# Editing an antibody Fv against a competence-damage inducible protein

The target is the competence-damage inducible protein of Acholeplasma hippikon, or possibly one domain of it.

Target sequence: MKHLLAKLIEKNEKIAFAESITGGALSSQFIKNKNASKALDVSYIVYSNEKKIEVLGVDEKLIEKYTVVSEEVAYDMAKKLQMLTKVDLAVSTTGYASGNYELVCFVGIMYKSEIKVYKIVLDRKKSRIKNINFLTKEISKLLNQTIA

Starting Fv, with each chain numbered sequentially: VH: DVQLQESGPSLVKPSQTLSLTCSVTGDSLTSERWSWIRKFPGNRLEYMGYVFSSGSADYNPSLKSRISITRDTSKNQYYLDLNSVTTEDTATYYCANDNLDYWGQGTLVTVSA VL: DIVLTQSPATLSVTPGNSVSLSCRASQSVRNFLHWYQQKSHESPRLLIKAASTLESGIPSRFSGSGSGTDFTLSINSVETEDFGMYFCQQSLRLIPTFGGGTKLEIK

Modelled complex:
């Protein structure tokens, strides 16, 4: 996160987060860096389907058709976040870190006009906490690559 | 920046399938949803549908029984197939990105016997 | 689904005067409302995104306002290159819809 923040400040660019599976872990890691307030616009923790719709404006038909843990929902979360905040870098997460589901996180990354969705497979042998910590590290790498 | 270019026939007979290609340069299809829109002679715009990079698609309900949008990521192209056309399908057809901020030049397709 | 009604259908204006174009949604689209210009023989051009955000490269005489169901595109001191069609578009739903358009023509 430190390198990402330095690049955003250098470019005078802003970042926003829409976190579901990560529960605020990404924004928490980001704000631990000095001068984070120069680049961070807003972070939403949209843990329920209803709040993804109400707060972000995610199209509820996407959740019905593809389920909340999907490329389509991660894409729409990032797109709607960017449209609401007008930031240069919009980041979304949705996924399952434990339970009877496929353990996966979909990460939407919108940089300016380009959106990419990444799938990060999680380890069923690891605790929920360890999987979330792994996610914060992997997403940090993706963000640094995007702004590089 | 993204550039889009429509190609295909300018004349199609009634009851046939209208098939168009959009070639995308300056970005990979894997980054977005990719759209087809048409403009009728009376200046009415109609969003036809999209294909997502995974191949999943969704369509305007008015066209759902006749439309298919597909893609080929190796060619960086996506396609429109509109079945059983009538003269009411005469329009200028555009490809565009998901945010509708990058459009192709448009191609006029006339449906006539 | 979400119907966008634009008014007036045609607007005749002398260059130098200011105009306002209306777009009304059948239900709230929040700020997910965008404005496009289309001149003869050209593709639509995005002018305003998210109700009020001016797209890069668009002249500052264009502005947008409104939220929910009532939206306005304003052109301050119309220039001759501004004549053409203007469309609103909602992006709240997965399948967006367009307004019927307003034709801006010389008086």
């Amino acid at each position: 996160m430190k390198h990402l923040l330095a690049k955003l400040i250098e470019k005078n660019e802003k970042i926003a987060f829409a976190e579901s599976i990560t529960g605020g872990a990404l924004s928490s890691q980001f704000i631990k860096n000095k001068n984070a307030s120069k680049a961070l616009d807003v972070s939403y923790i949209v843990y329920s389907n209803e709040k993804k719709i109400e707060v972000l404006g995610v199209d509820e038909k996407l959740i019905e058709k593809y389920t909340v843990v999907s490329e389509e929902v991660a894409y729409d979360m990032a797109k709607k976040l960017q449209m609401l905040t007008k930031v240069d870098l919009a980041v979304s997460t949705t996924g399952y870190a434990s339970g009877n589901y496929e353990l996966v996180c979909f990460v939407g990354i919108m940089y300016k006009s380009e959106i990419k969705v990444y799938k990060i497979v999680l380890d069923r042998k690891k605790s929920r906490i360890k999987n979330i910590n792994f996610l914060t590290k992997e997403i940090s790498k993706l963000l640094n690559q995007t702004i590089a | 920046d993204v550039q889009l270019q429509e190609s295909g026939p300018s004349l199609v007979k009634p009851s046939q399938t209208l098939s168009l290609t959009c070639s995308v340069t300056g970005d990979s299809l894997t980054s977005e949803r990719w759209s087809w829109i048409r403009k009728f002679p009376g200046n009415r715009l109609e969003y036809m549908g999209y294909v997502f990079s995974s191949g999943s698609a969704d369509y305007n309900p008015s066209l759902k029984s006749r439309i298919s949008i597909t893609r080929d990521t190796s060619k960086n192209q996506y396609y429109l197939d509109l079945n059983s056309v009538t003269t009411e399908d005469t329009a200028t057809y555009y490809c565009a990105n998901d945010n509708l901020d990058y459009w192709g030049q448009g191609t006029l397709v006339t449906v006539s016997a | 689904d979400i119907v966008l009604t634009q008014s007036p259908a045609t607007l005749s204006v002398t260059p130098g005067n200011s105009v306002s174009l209306s777009c009304r949604a059948s239900q709230s689209v929040r700020n997910f409302l965008h404005w496009y210009q289309q001149k003869s023989h050209e593709s639509p051009r995005l002018l305003i995104k998210a109700a009020s955000t001016l797209e890069s490269g668009i002249p500052s005489r264009f502005s947008g306002s409104g939220s929910g169901t009532d939206f306005t595109l304003s052109i301050n001191s119309v220039e001759t290159e501004d004549f053409g069609m203007y469309f609103c578009q909602q992006s709240l739903r997965l399948i967006p819809t367009f307004g019927g358009g307003t034709k801006l023509e010389i008086k």

None of these binders has been made or assayed, so every structure and every effect on binding is a prediction.

## Along the target's helices, from E72 to L84

The first design carries heavy-chain D98->N, and the modelled interface deteriorates sharply. In the starting design this CDR-H3 aspartate lies against the target's Y75 and K79, with a hydrogen bond to the tyrosine and a salt bridge to the lysine. Asparagine has nearly the same shape but no charge, and the model cannot place the edited antibody reliably. The carboxylate therefore seems to matter, as a charge partner or as a strong hydrogen-bond acceptor. The starting design remains the current lead.

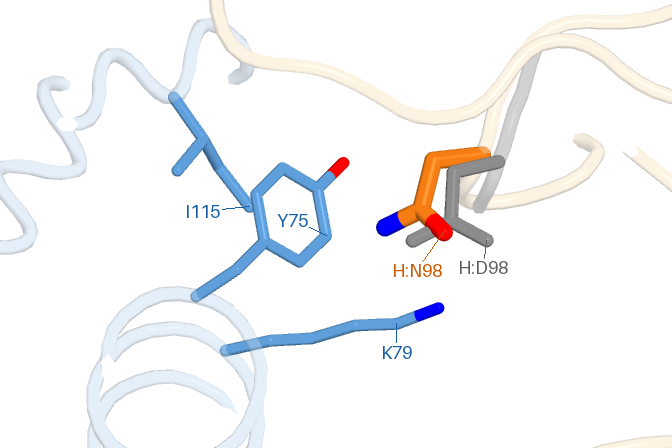
Heavy-chain D98->N laid onto the earlier pose, with the old side chain in gray, the new one in orange and the target's Y75, K79 and I115 in blue. The close-ups each come from a single predicted structure, whose polar contacts are dashed; the discussion ignores those that don't recur across predictions.

Heavy-chain R33->Y is predicted to be very damaging. The CDR-H1 arginine forms salt bridges with the target's E72 and D76, rests on Y75 and hydrogen-bonds to its backbone, though it also sits near the positive K79. Tyrosine cannot form those salt bridges, but with no dependable pose it is unclear whether their loss or the new side chain's fit is responsible. The edit is dropped.

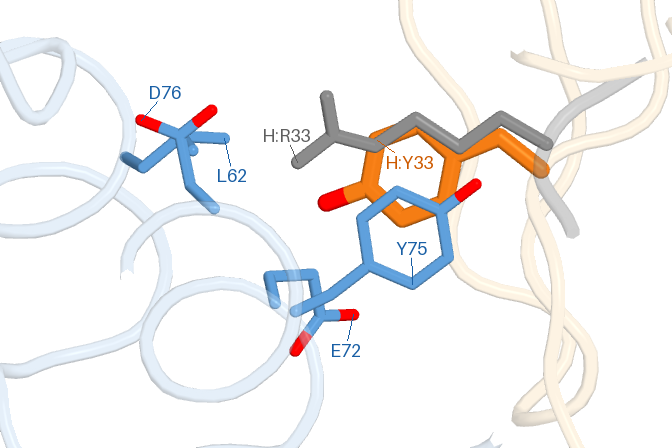
Heavy-chain R33->Y beside the target's L62, E72, Y75 and D76.

With light-chain F32->M, the antibody is much less likely to bind, by the model. This CDR-L1 phenylalanine nestles against the target's K80, M83 and L84. Methionine is also hydrophobic, yet the complex no longer settles into a clear arrangement. A broad, rigid ring probably covers this patch better than a thin, flexible chain, and F32 stays.

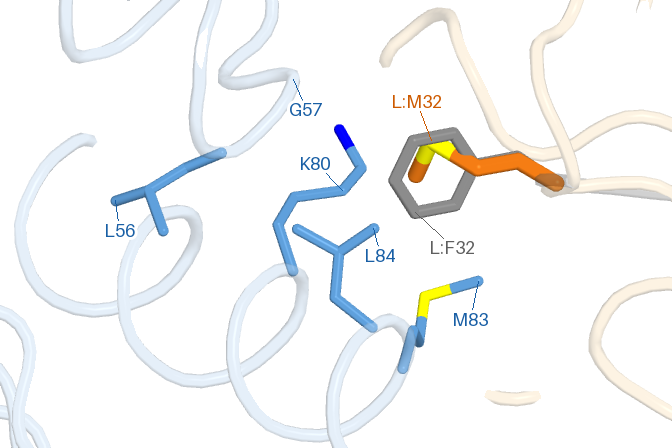
Light-chain F32->M laid onto the earlier pose, near the target's K80, M83 and L84.

Heavy-chain R33->K is predicted to be advantageous. Lysine keeps the contact with the target's Y75 but gives up the salt bridges to E72 and D76, so those are evidently dispensable. The neighbours shift too. Heavy-chain S54 gains a hydrogen bond to the target's E71, and heavy-chain E32 reaches the target's V117 while coming close to the like-charged E71. Heavy-chain D27 moves away from the target's acidic E114, and heavy-chain D98 loses its Y75 hydrogen bond and K79 salt bridge. The gain may come from this general reseating more than from any single bond. This design becomes the current lead.

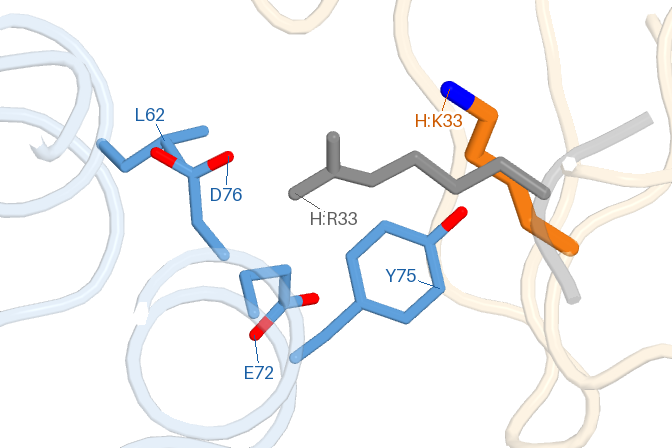
Heavy-chain R33->K with the target's L62, E72, Y75 and D76.

## The contacts with E71 and M83

The next design combines heavy-chain S54->N + light-chain N31->Y + light-chain A50->L, and the modelled interface deteriorates badly. In the current lead, S54 hydrogen-bonds to the target's E71, N31 hydrogen-bonds to the backbone of the target's M83, and A50 sits against that same methionine. All the replacements are larger, so crowding is plausible. However, no trustworthy pose emerges, and the loss cannot be assigned to any one edit. None is kept.

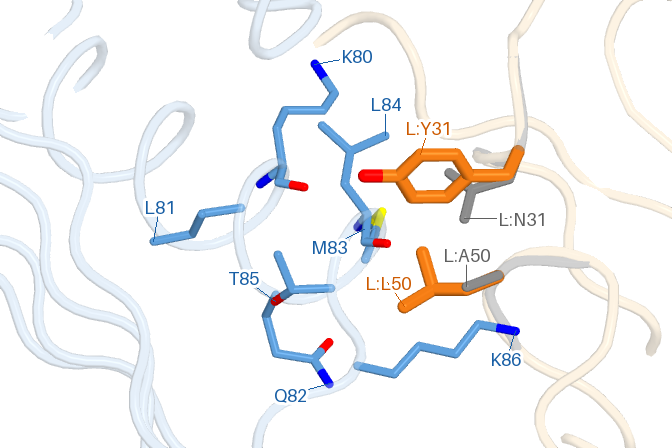
Light-chain A50->L and N31->Y laid onto the earlier pose, along the target's K80 to K86.

Heavy-chain S53->D + heavy-chain S54->Q + light-chain S91->I is predicted to be severely harmful. Both CDR-H2 serines hydrogen-bond to the target's E71, while S91 only grazes the target's K80 and M83. Aspartate would put a negative charge beside a glutamate, and the other edits add bulk. Any of these could explain why the model finds no convincing placement. The current lead stands.

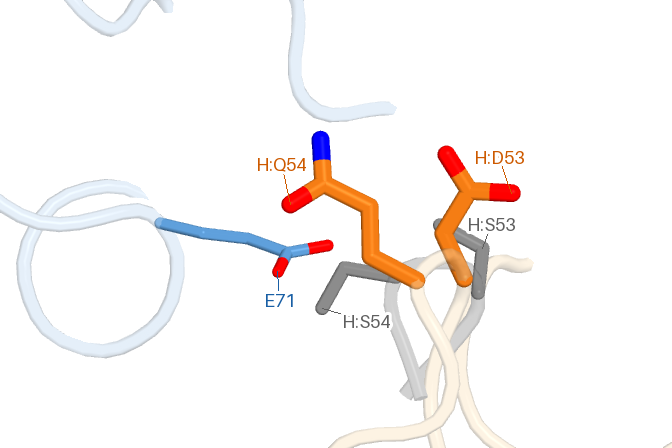
Heavy-chain S53->D and S54->Q laid onto the earlier pose, next to the target's E71.

## CDR-H1, CDR-H2 and the target's I115 strand

After heavy-chain E32->S, the modelled interface improves. The glutamate touches the target's Y75 and V117 but holds its negative charge near E71. Serine removes that charge and hydrogen-bonds to the backbone of the target's I115 and V117, and its own backbone pairs with that of I115. Heavy-chain S53 loses its bond to E71 in the process. A small, neutral hydroxyl probably lets the loop approach the strand without repulsion. The edit joins K33 in the current lead.

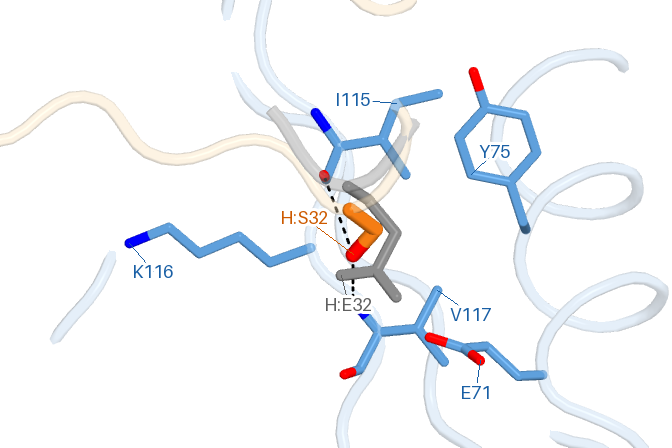
Heavy-chain E32->S among the target's E71, Y75, I115, K116 and V117.

Heavy-chain S53->P is predicted to be tolerated, with no clear gain or loss. The serine now only brushes the target's E71, and proline does the same. Elsewhere, heavy-chain D98 regains its Y75 hydrogen bond and K79 salt bridge but loses a backbone bond to K79. Heavy-chain S31 meets the target's K116, and light-chain F32 leaves the target's G57. These shifts appear to cancel, and the current lead keeps its serine.

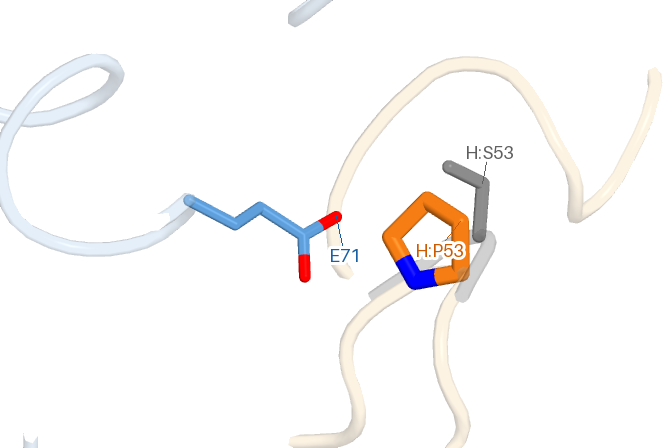
Heavy-chain S53->P beside the target's E71.

Heavy-chain A57->P makes the design far less likely to bind, by the model. The alanine has only a glancing contact with the target's K65 and Y66, and the proline has no consistent contact at all. Further away, heavy-chain S32 loses its hydrogen bonds to the target's I115. Proline restricts the backbone and lacks an amide hydrogen, so it may reshape CDR-H2 at this position and shift how the heavy chain sits. The edit is discarded.

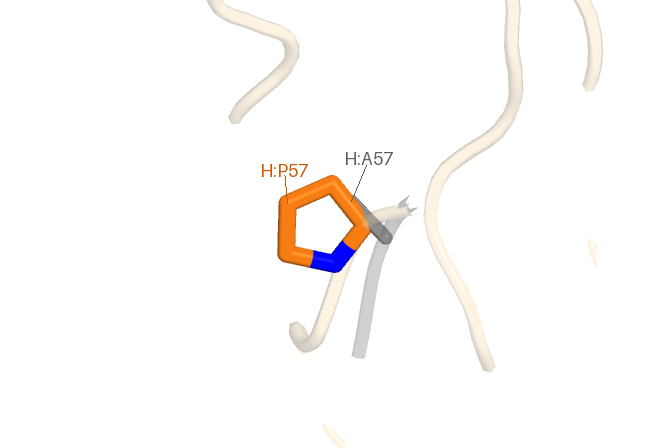
Heavy-chain A57->P, with the old binder laid onto the new pose and no target residue near enough to be drawn.

## The loops around Y75 and K79

Together, heavy-chain L29->S + K33->F + N99->L are predicted to be helpful. Position 29 remains peripheral, trading a faint contact with the target's E114 for one with K116. F33 lies against the target's Y75 as the lysine did, but without a positive charge near K79. L99 exchanges a hydrogen bond to the backbone of the target's S113 for packing against K79, whose long hydrocarbon stem can suit a leucine.

Around them, heavy-chain T30 meets the target's E114, heavy-chain D98 hydrogen-bonds to Y75 again, and light-chain H34 reaches M83. Heavy-chain S32 and D98 lose bonds made through their own backbones, and light-chain F32 leaves the target's G57. Less repulsion and more nonpolar contact may explain the gain, though no edit can be credited alone. The result also shows that position 33 can hold a ring in this setting, so aromatic bulk is no general explanation for the earlier tyrosine result. All three edits pass into the current lead.

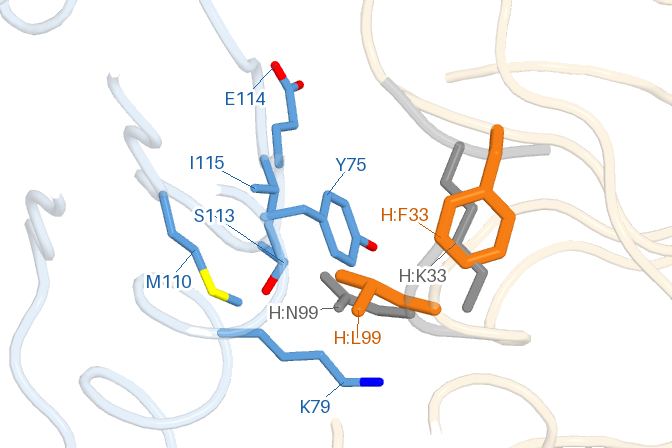
Heavy-chain N99->L and K33->F near the target's Y75, K79, M110, S113 and I115.

With heavy-chain S32->E + heavy-chain D98->N + light-chain L94->G, the modelled interface deteriorates steeply, leaving no reliable pose. In the current lead, S32 touches the target's Y75 and bonds to the I115 backbone, and D98 lies against Y75 and hydrogen-bonds to it. L94 contacts the target's L62 and Y75, with a backbone bond to D59. Glutamate and asparagine have each fared worse at these positions before, and glycine removes a hydrophobic side chain, so all may contribute. The edits are set aside.

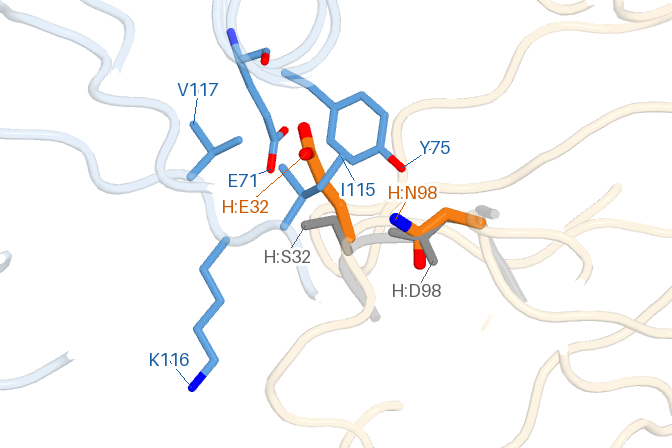
Heavy-chain S32->E and D98->N laid onto the earlier pose, by the target's E71, Y75, I115 and V117.

Heavy-chain L99->F + light-chain A50->S + light-chain L94->I is predicted to be highly damaging. F99 actually reaches more of the target than leucine does, adding M110, S113 and I115 to K79. Meanwhile, S50 retains little of alanine's contact with the target's M83, and I94 keeps the D59 bond and the L62 contact but loses Y75. The light-chain losses may outweigh the added contacts, or the ring may fit poorly. Touching more residues does not by itself make a better design, and the current lead is unchanged.

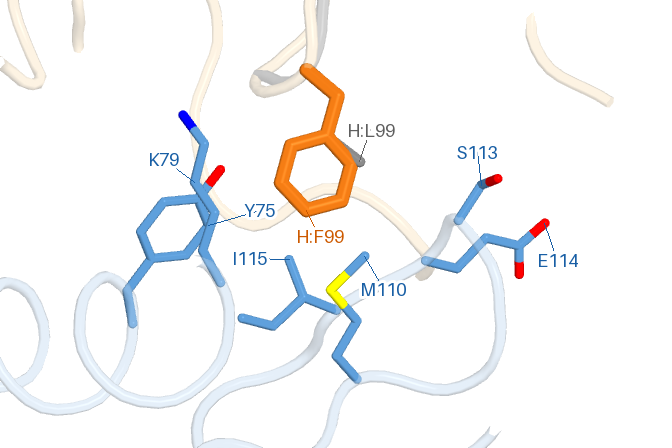
Heavy-chain L99->F with the target's Y75, K79, M110, S113 and I115.

## CDR-L3 and the rim of CDR-H1

On its own, light-chain L94->Q leaves the antibody much less likely to bind, by the model. Glutamine could in principle keep the backbone bond to the target's D59, but it brings a polar amide to where leucine meets L62 and Y75. The model cannot dock it with any certainty. Taken with the glycine and isoleucine designs, this suggests that the site prefers leucine's nonpolar surface and perhaps its shape. L94 is retained.

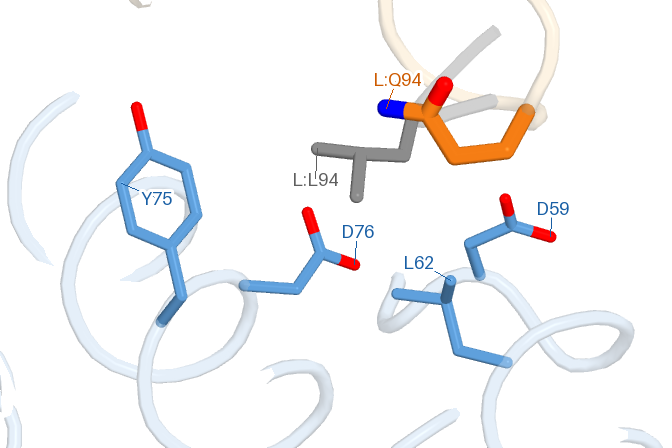
Light-chain L94->Q laid onto the earlier pose, near the target's D59, L62, Y75 and D76.

Heavy-chain S29->D is predicted to be harmless but brings no clear benefit. Serine and aspartate alike only skim the target's K116, and no salt bridge forms despite the opposite charges. The position seems too peripheral for this edit to matter, and S29 stays.

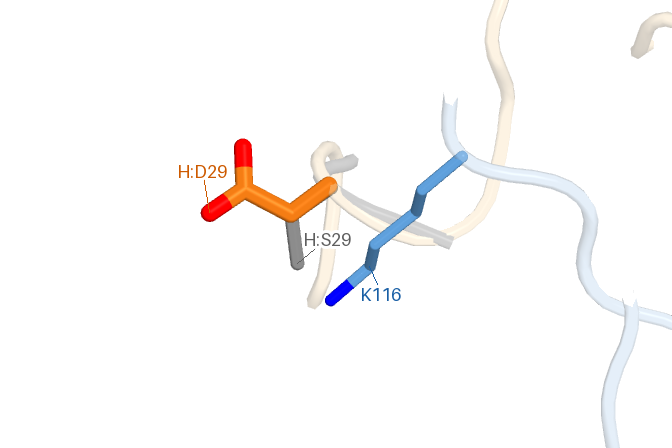
Heavy-chain S29->D beside the target's K116.

## What the target wants from a binder

The best design overall carries heavy-chain L29->S + E32->S + R33->F + N99->L. Its interface is modelled with confidence, and it is predicted to be far more likely to bind than the starting design.

Final sequence: VH: DVQLQESGPSLVKPSQTLSLTCSVTGDSSTSSFWSWIRKFPGNRLEYMGYVFSSGSADYNPSLKSRISITRDTSKNQYYLDLNSVTTEDTATYYCANDLLDYWGQGTLVTVSA VL: DIVLTQSPATLSVTPGNSVSLSCRASQSVRNFLHWYQQKSHESPRLLIKAASTLESGIPSRFSGSGSGTDFTLSINSVETEDFGMYFCQQSLRLIPTFGGGTKLEIK

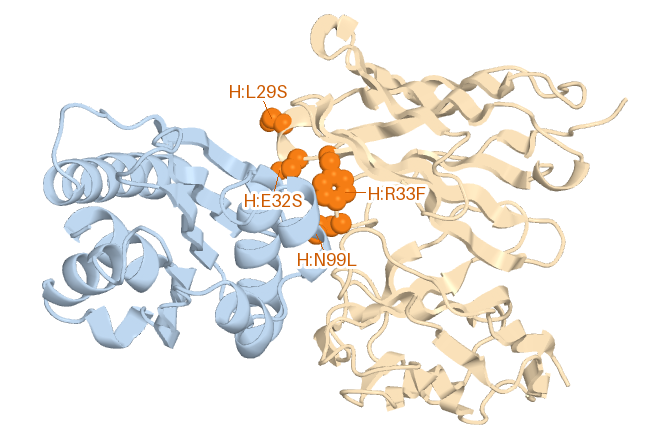
The final complex, with the target in pale blue, the binder in pale orange and the side chains that differ from the start as orange spheres.

The predictions favor an interface centred on the target's Y75, surrounded by heavy-chain S32, F33 and D98 and light-chain L94. Heavy-chain position 32 does best small and neutral, able to bond to the target's I115 backbone, and position 98 prefers aspartate to asparagine. Heavy-chain position 33 needs no positive charge. Phenylalanine there and leucine at 99, against the target's K79, are favored, although the evidence comes from a combined design.

On the light chain, the model favors an aromatic ring at 32 over the target's K80, M83 and L84, and leucine at 94 against L62 and Y75. With less certainty, it supports keeping light-chain N31 and A50 at the target's M83 and heavy-chain S54 at E71. Heavy-chain positions 29 and 53 allow some variation.

The predictions argue against acidic side chains near the target's E71, tyrosine at heavy-chain 33 in the starting context, proline at heavy-chain 57, methionine at light-chain 32 and a polar replacement for light-chain L94.